# Editing a minibinder against a Mytilus C-type lectin domain

The binder covers a helix and neighbouring loops on a C-type lectin domain-containing protein from Mytilus. The surface is aromatic and hydrophobic in the middle, with aspartates at one edge and a lysine and an arginine at the other.

Target: MFGLHQFTVLVVICYLFGSASSRSCGDGWVERYGRCYHFSRFSTHFFAAMYYCKRIGGALVEIDGSHEYLTVTNLAKAIYFPDFFIGLTDIYSKGVWLKAKSLDFQRYFKWSPGEPSYGDQDCVQVYRFDSKMDNVRCTKNRHFVCEK

Starting binder: NEFEELLEELKSNKDGAEEILKKFIKLARKHFSSENLVRFLLYTVAVEAGVDAKTVEDVYEDVKKAEEKQ

The two are predicted to dock like this:
Amino acid sequence: MFGLHQFTVLVVICYLFGSASSRSCGDGWVERYGRCYHFSRFSTHFFAAMYYCKRIGGALVEIDGSHEYLTVTNLAKAIYFPDFFIGLTDIYSKGVWLKAKSLDFQRYFKWSPGEPSYGDQDCVQVYRFDSKMDNVRCTKNRHFVCEK
Amino acid sequence: NEFEELLEELKSNKDGAEEILKKFIKLARKHFSSENLVRFLLYTVAVEAGVDAKTVEDVYEDVKKAEEKQ
Repeated sequence: MFGLHQFTVLVVICYLFGSASSRSCGDGWVERYGRCYHFSRFSTHFFAAMYYCKRIGGALVEIDGSHEYLTVTNLAKAIYFPDFFIGLTDIYSKGVWLKAKSLDFQRYFKWSPGEPSYGDQDCVQVYRFDSKMDNVRCTKNRHFVCEK
Repeated sequence: NEFEELLEELKSNKDGAEEILKKFIKLARKHFSSENLVRFLLYTVAVEAGVDAKTVEDVYEDVKKAEEKQ
């Protein structure tokens, strides 16, 4: 069971991030509907993907609804982008899906049939063949999408 | 708190980053049994402190290997 001190450490982690996204996109970013997206040029595990997105001024993409989801997945399809992490995880409490940066509850989902799966699969990817959400082990190497 | 103290130490002493990160791992494990949360904390503090992601990965793997010998 997820305890109160774990939520306290979670709050400290959130506080440390200090969010600030750039309003202009810049080189390596694609602008759509007032948001900027970066499609990674390499694969890595979820936590390093978070690290790299922060280093380039963003965060793993947090899907706010179907319009944004379609925007991101249509861009990904246009370039034949591989399976990719998004900023969605249940590492804090199994089955409770949180946005990785903001720590808000995720409200929009588009799960592949049979997902979310049981087990140690606490990180969410978009599966390239159906453009739907699939939970995988956080240590799996995947491409990733950042937003700012 | 202890996390904030270690973070400030990590920001100020890059030559000692590996030992400070080992302290982060030990401290995080007092609060979490989930290694995913331990990793989340490590990469979070590393980016904040300007510590290279490779260093984090190497330290984490070294600690893991040392424990597997037990």

The binder's third helix lies across this patch. Its N36 and L37 meet the loops around target I91, F40 and Y43 flank target F47, and V47 reaches target Y51, K54 and R55. The following loop and fourth helix add contacts with target Y51 and H45. All structures and outcomes here are computed predictions, untested by experiment.

## Round 1

With N36S + E57D, binding is expected to fall far below that of the starting design. N36 rests on target F47, I91 and C138 and hydrogen-bonds to D122, while E57 hydrogen-bonds to target H45. Shorter side chains may not reach these partners, but the variant has no reliable pose to inspect.

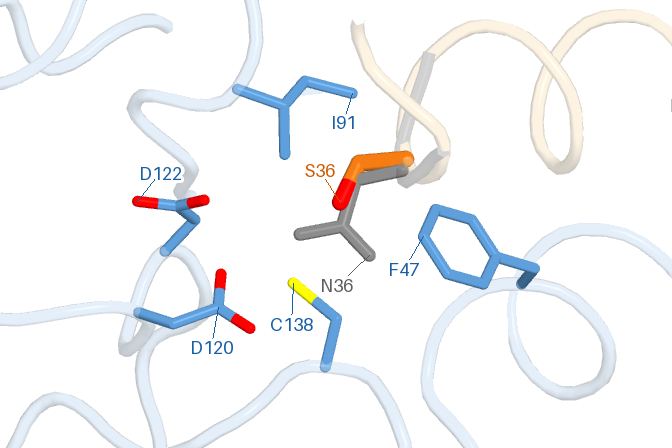
N36S beside target F47, I91, D122 and C138, with the old side chain gray, the new one orange and target residues blue. In every panel, a dashed line is a polar contact in that particular model; the text counts only contacts that most of the models share.

## Round 2

Introducing L37V + R39Q raises predicted affinity, and this becomes the working design. V37 keeps the leucine's contacts with target I91 and Y92, and Q39 lies against target F47 as the arginine did. The partners are unchanged, so the contacts don't explain the gain.

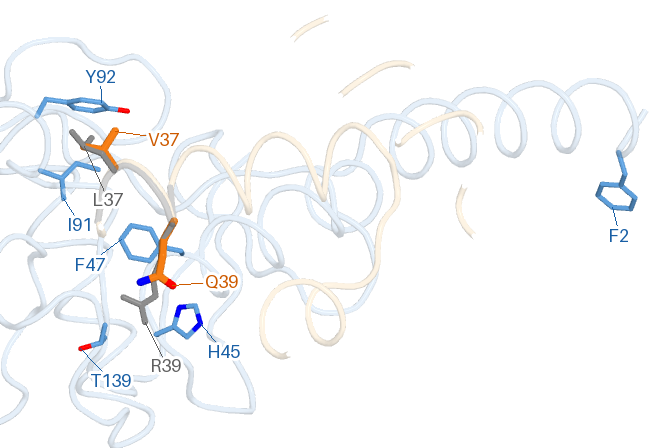
L37V + R39Q near target F47, I91 and Y92.

## Round 3

Following T44W + V47K + E48Y, modelled binding is much weaker, with no dependable pose. T44 and E48 only graze target M50 and K54, respectively, and V47 sits against target Y51 and K54. Large rings may crowd this edge, and the new lysine would face positive charge.

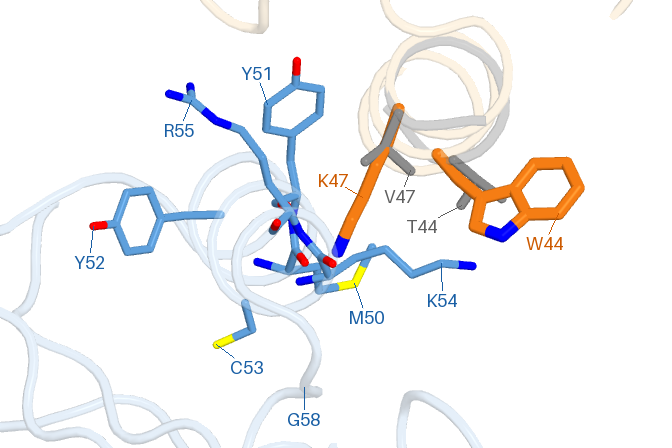
T44W + V47K laid onto the earlier pose, near target M50, Y51 and K54.

## Round 4

Next comes A46L + E48K + D52G + E57H; binding drops steeply, per the model, and the binder's placement becomes uncertain. Of the original residues, only E57 makes a definite contact, its hydrogen bond to target H45. Disturbing that bond, putting lysine near target K54 or loosening the binder's loop with glycine could each contribute.

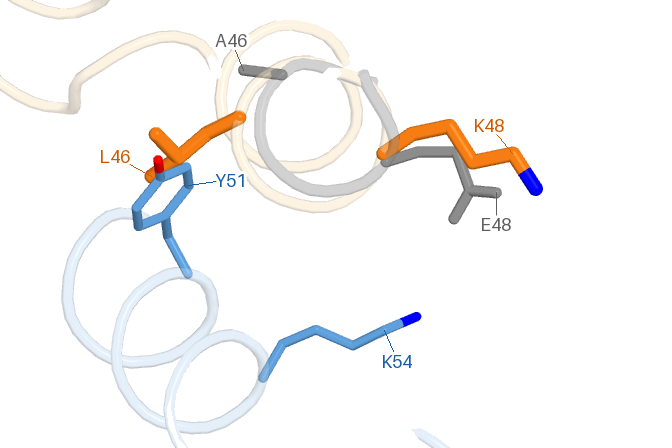
E48K + A46L laid onto the earlier pose, beside target Y51 and K54.

## Round 5

Carrying F40Y + A46N + A53M, the binder is predicted to be badly impaired. F40 nestles among target F47, M50, I91 and Y92, while A53 touches target Y51 and A46 skims it. Larger replacements for the alanines may crowd that ring, though without a trustworthy pose the cause stays open.

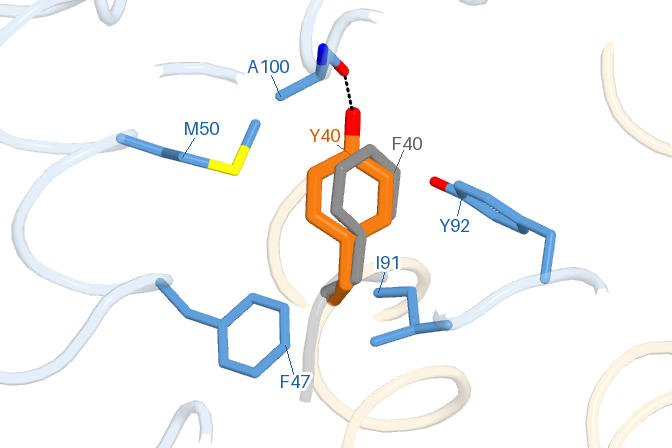
F40Y among target F47, M50, I91 and Y92.

## Round 6

With F40I + V47E + D52L, the modelled binder appears to bind far less tightly and finds no settled position. Isoleucine removes the ring lying against target F47 and M50, and glutamate puts a charge where valine covers target Y51. Either seems a likelier cost than losing D52, which hardly meets the target.

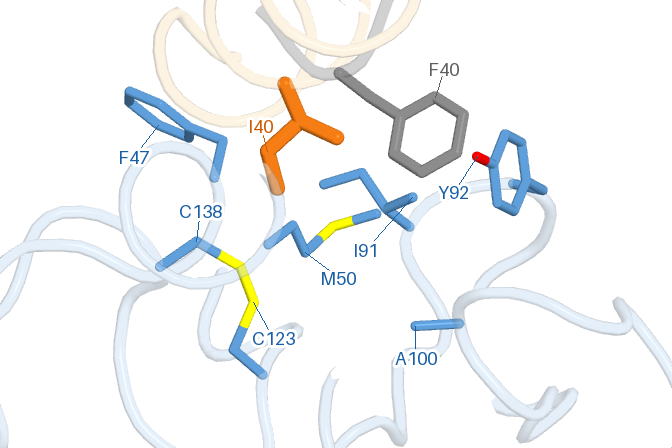
F40I among target F47, M50, I91 and Y92.

## Round 7

Once T44D + V47A + A53V is in place, binding is expected to increase, and these edits carry forward. Where threonine only brushed target M50, D44 forms a salt bridge with target K54. A47 lies against target Y51, K54 and R55, gaining a backbone hydrogen bond to R55, and V53 retains the contacts with target Y51.

Nearby, binder A46 settles onto target Y51, E48 onto target K54, and F40 trades target Y92 for A100. Charge pairing and a smaller residue at binder position 47 plausibly let the helix sit closer, though no edit is isolated.

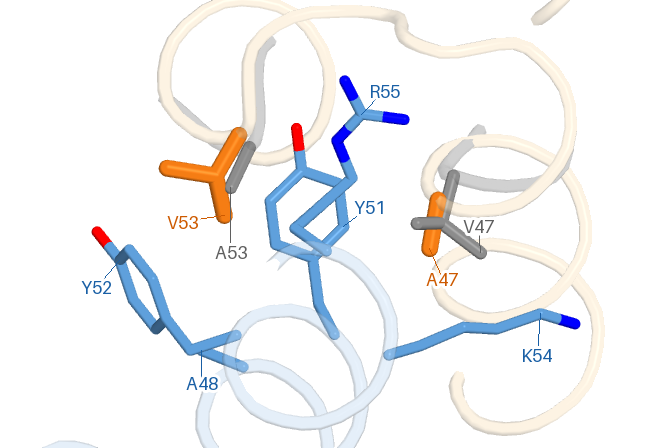
V47A + A53V around target Y51, K54 and R55.

## Round 8

Introducing F40V + Y43E sharply lowers predicted affinity, leaving no convincing pose. F40 fills the hydrophobic patch, and Y43 spans target H45, F47, A48 and Y51, hydrogen-bonding to H45. Removing both rings probably hollows out the centre of the interface.

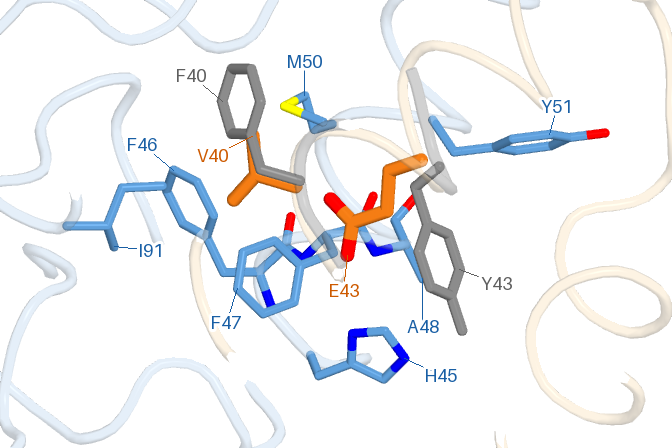
F40V + Y43E laid onto the earlier pose, against target H45, F47, M50 and Y51.

## Round 9

Following F40Y + E48T, computed binding is about as strong as before, and the working design stays. Y40 keeps target F47, M50 and I91 and hydrogen-bonds to the backbone of A100. T48 replaces a salt bridge to target K54 with a hydrogen bond. The edits may be neutral or may cancel; either way, tyrosine can fit here, which casts suspicion on its companions in round 5.

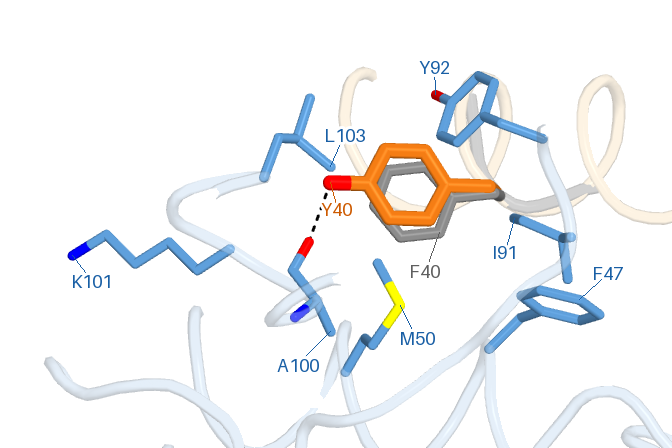
F40Y beside target F47, M50, I91 and A100.

## Round 10

Next is Y43F + V53A; binding drops, per the model. F43 keeps the ring contacts but loses the hydrogen bond to target H45, which binder E57 picks up. A53 still meets target Y51, with less bulk. The cost could lie in the missing hydroxyl, the smaller side chain or both.

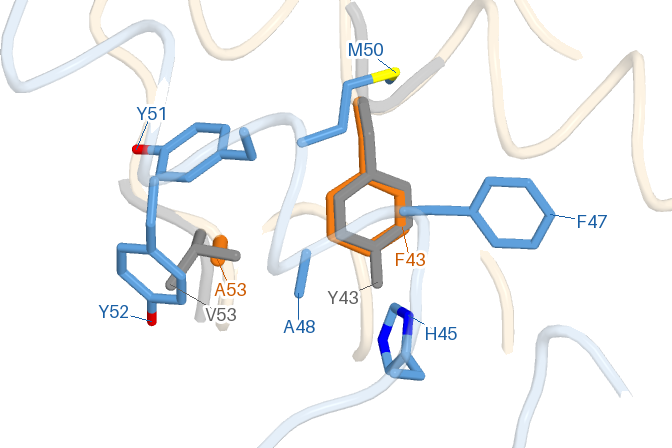
Y43F + V53A near target H45, F47, A48 and Y51.

## Round 11

Carrying F40L + A47S + D52N + E57D, the binder is heavily impaired in predicted binding. L40 loses target I91 and A100 and touches Y92 instead. S47 adds a hydrogen bond to the backbone of target Y51 but stops packing against R55. D57 bonds to target H45, and N52 remains peripheral. The new hydrogen bonds apparently cannot offset poorer packing.

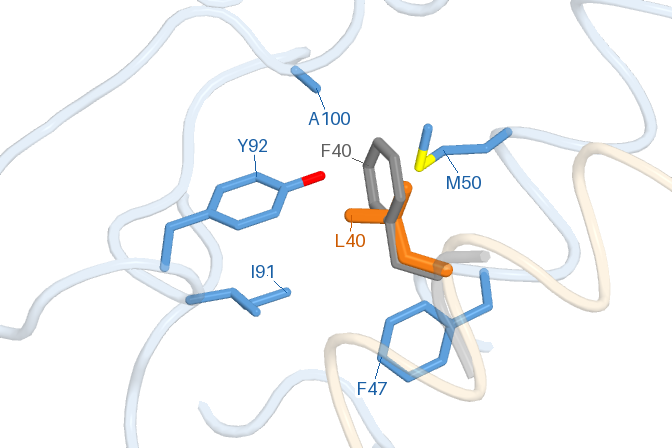
F40L among target F47, M50, I91, Y92 and A100.

## Round 12

With F24Y + N36K + Y43F + D62E, the binder is predicted to bind more tightly and becomes the working design. K36 keeps the asparagine's packing partners and replaces its hydrogen bond with salt bridges to target D120 and D122. F43 again cedes the hydrogen bond with target H45 to binder E57, while binder positions 24 and 62 make no lasting contact.

Lysine facing the acidic edge is the likeliest source of the gain, though it is never tested alone. Y43F has now accompanied both a loss and a gain, so the hydroxyl seems not to be essential.

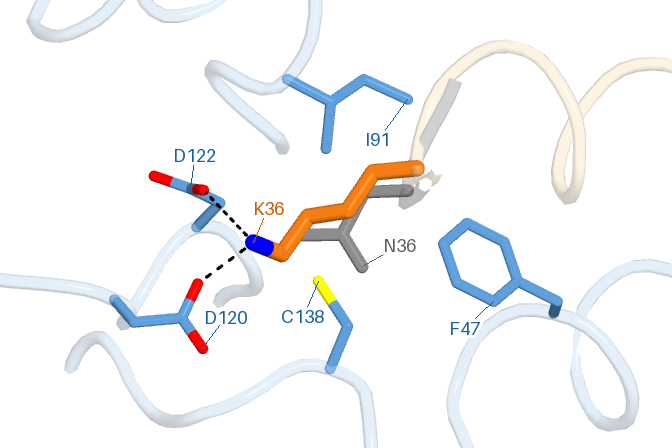
N36K beside target F47, I91, D120, D122 and C138.

## Round 13

Once A46P + D52Q is introduced, binding is expected to decrease greatly, and no clear pose emerges. A46 rests on target Y51, which D52 scarcely reaches. Proline lacks the backbone amide hydrogen that a helix uses, so it may distort the main binding helix.

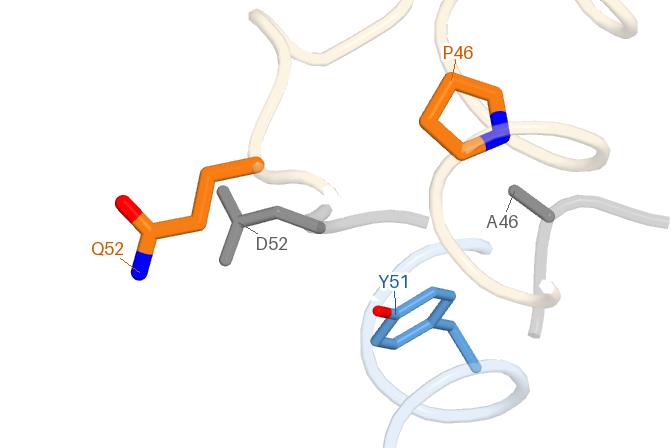
A46P + D52Q laid onto the earlier pose, beside target Y51.

## Round 14

Introducing V37Q + F40L + D44A greatly lowers computed affinity. Q37 all but leaves target I91 and Y92, and A44 gives up the salt bridge to target K54. L40 stays on the hydrophobic patch, exchanging target A100 for Y92. The helix probably loses grip on both sides of its centre.

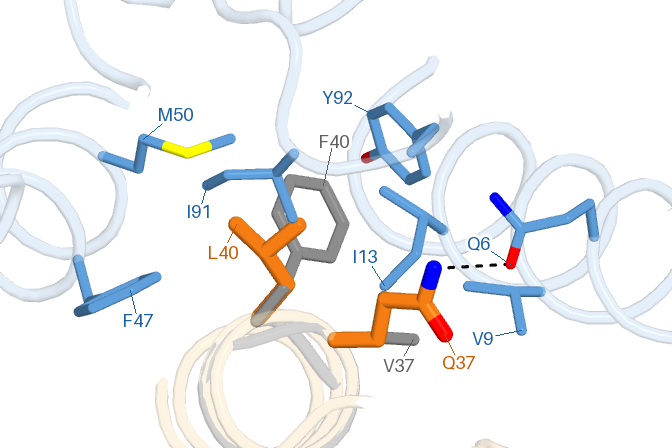
F40L + V37Q near target F47, M50, I91 and Y92, with the old binder laid onto the new pose.

## Round 15

Following Q39D + D44N + A46I + V51A, predicted binding is far weaker and the pose unresolved. Aspartate brings charge to where Q39 lies on target F47, N44 cannot form a salt bridge with target K54, and isoleucine may crowd target Y51. Binder V51 bonds to that tyrosine through its backbone, so its side chain may matter less.

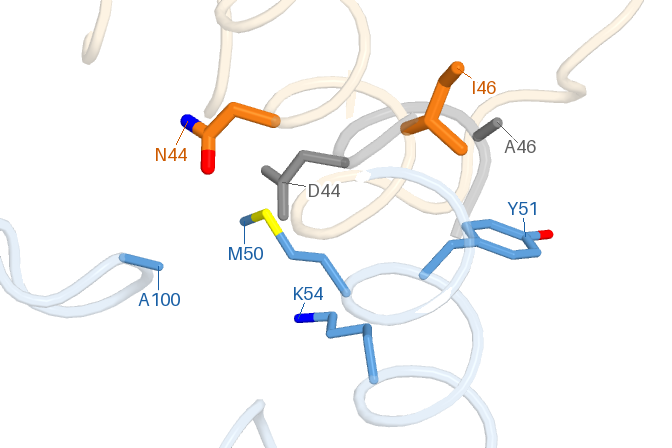
D44N + A46I near target M50, Y51 and K54.

## Round 16

Next comes A47D + V53N; binding plunges, per the model, with no credible pose. Both original side chains are nonpolar and lie against target Y51. Burying polar groups there probably costs more than the aspartate could recover from target K54 and R55.

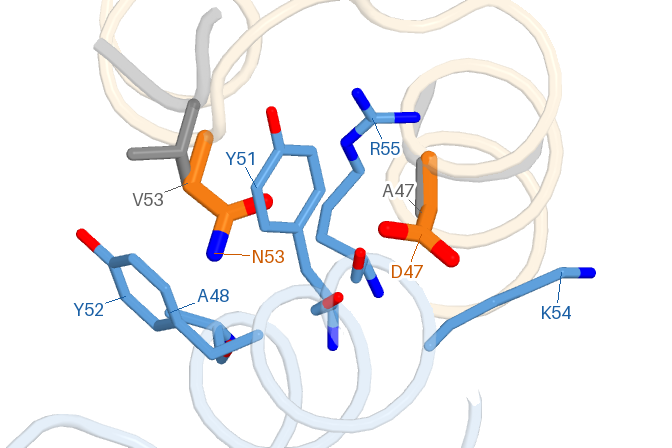
A47D + V53N laid onto the earlier pose, around target Y51, K54 and R55.

## Round 17

Carrying K36E + V37Y + F43M + D44N, the binder is predicted to be severely impaired and cannot be placed reliably. Glutamate would face target D120 and D122 with like charge, and tyrosine may overfill the valine's place by target I91 and Y92. The ring against target F47 and the charge of binder D44 also disappear, so blame cannot be apportioned.

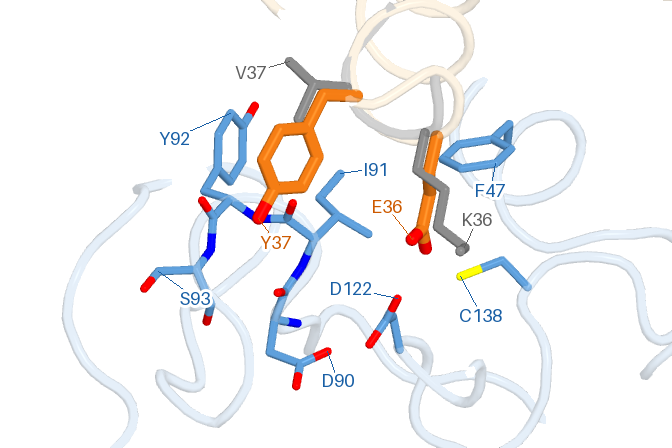
K36E + V37Y laid onto the earlier pose, near target I91, Y92 and D122.

## Round 18

With D44Q + A47M, the modelled binder appears to bind much less tightly, without a well-defined pose. Glutamine removes the charge paired with target K54, and methionine probably needs more room than the alanine's site against target Y51, K54 and R55 offers.

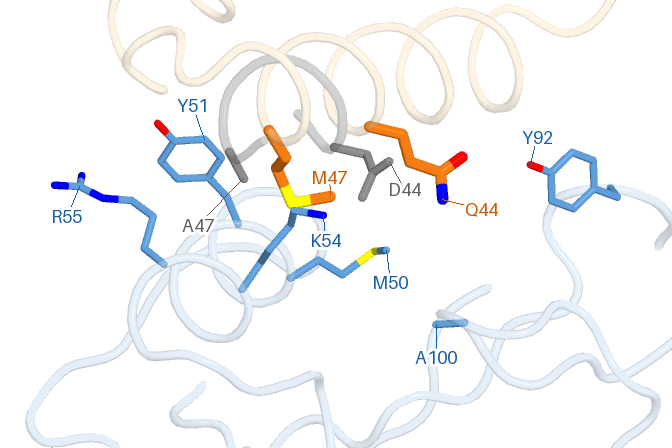
A47M + D44Q near target M50, Y51, K54 and R55.

## What this target wants

The best design is that of round 12, predicted to bind far better than the start. It carries F24Y + N36K + L37V + R39Q + Y43F + T44D + V47A + A53V + D62E.

Final binder: NEFEELLEELKSNKDGAEEILKKYIKLARKHFSSEKVVQFLLFDVAAEAGVDVKTVEDVYEEVKKAEEKQ

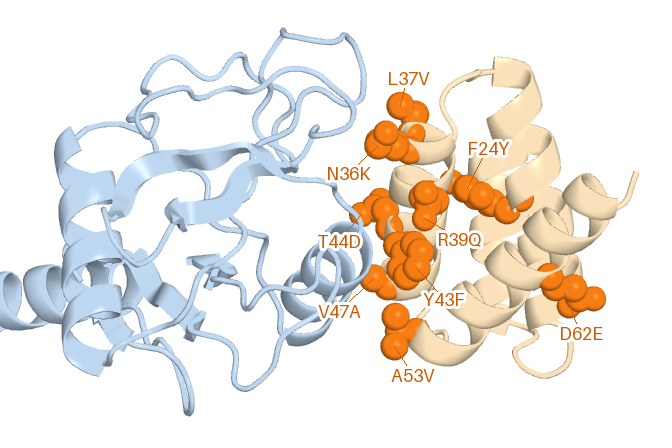
The final complex, with the target pale blue, the binder pale orange and side chains that differ from the start as orange spheres.

The predictions favor a helix with an aromatic centre and complementary charges on either side. Binder positions 40 and 43 suit phenylalanine or tyrosine over the patch around target F47, with valine at 37 against target I91 and Y92. Lysine at 36 pairs with target D120 and D122, while aspartate at 44 and glutamate at 48 pair with target K54. Around target Y51, compact nonpolar residues fare best: alanine at binder positions 46 and 47, and valine at 53.

Because the edits come in groups, the warnings are inferences too. The predictions disfavor losing the central rings, reversing the charge at 36, neutralizing D44, placing proline in the binding helix, and putting bulky or charged side chains at 46 or 47.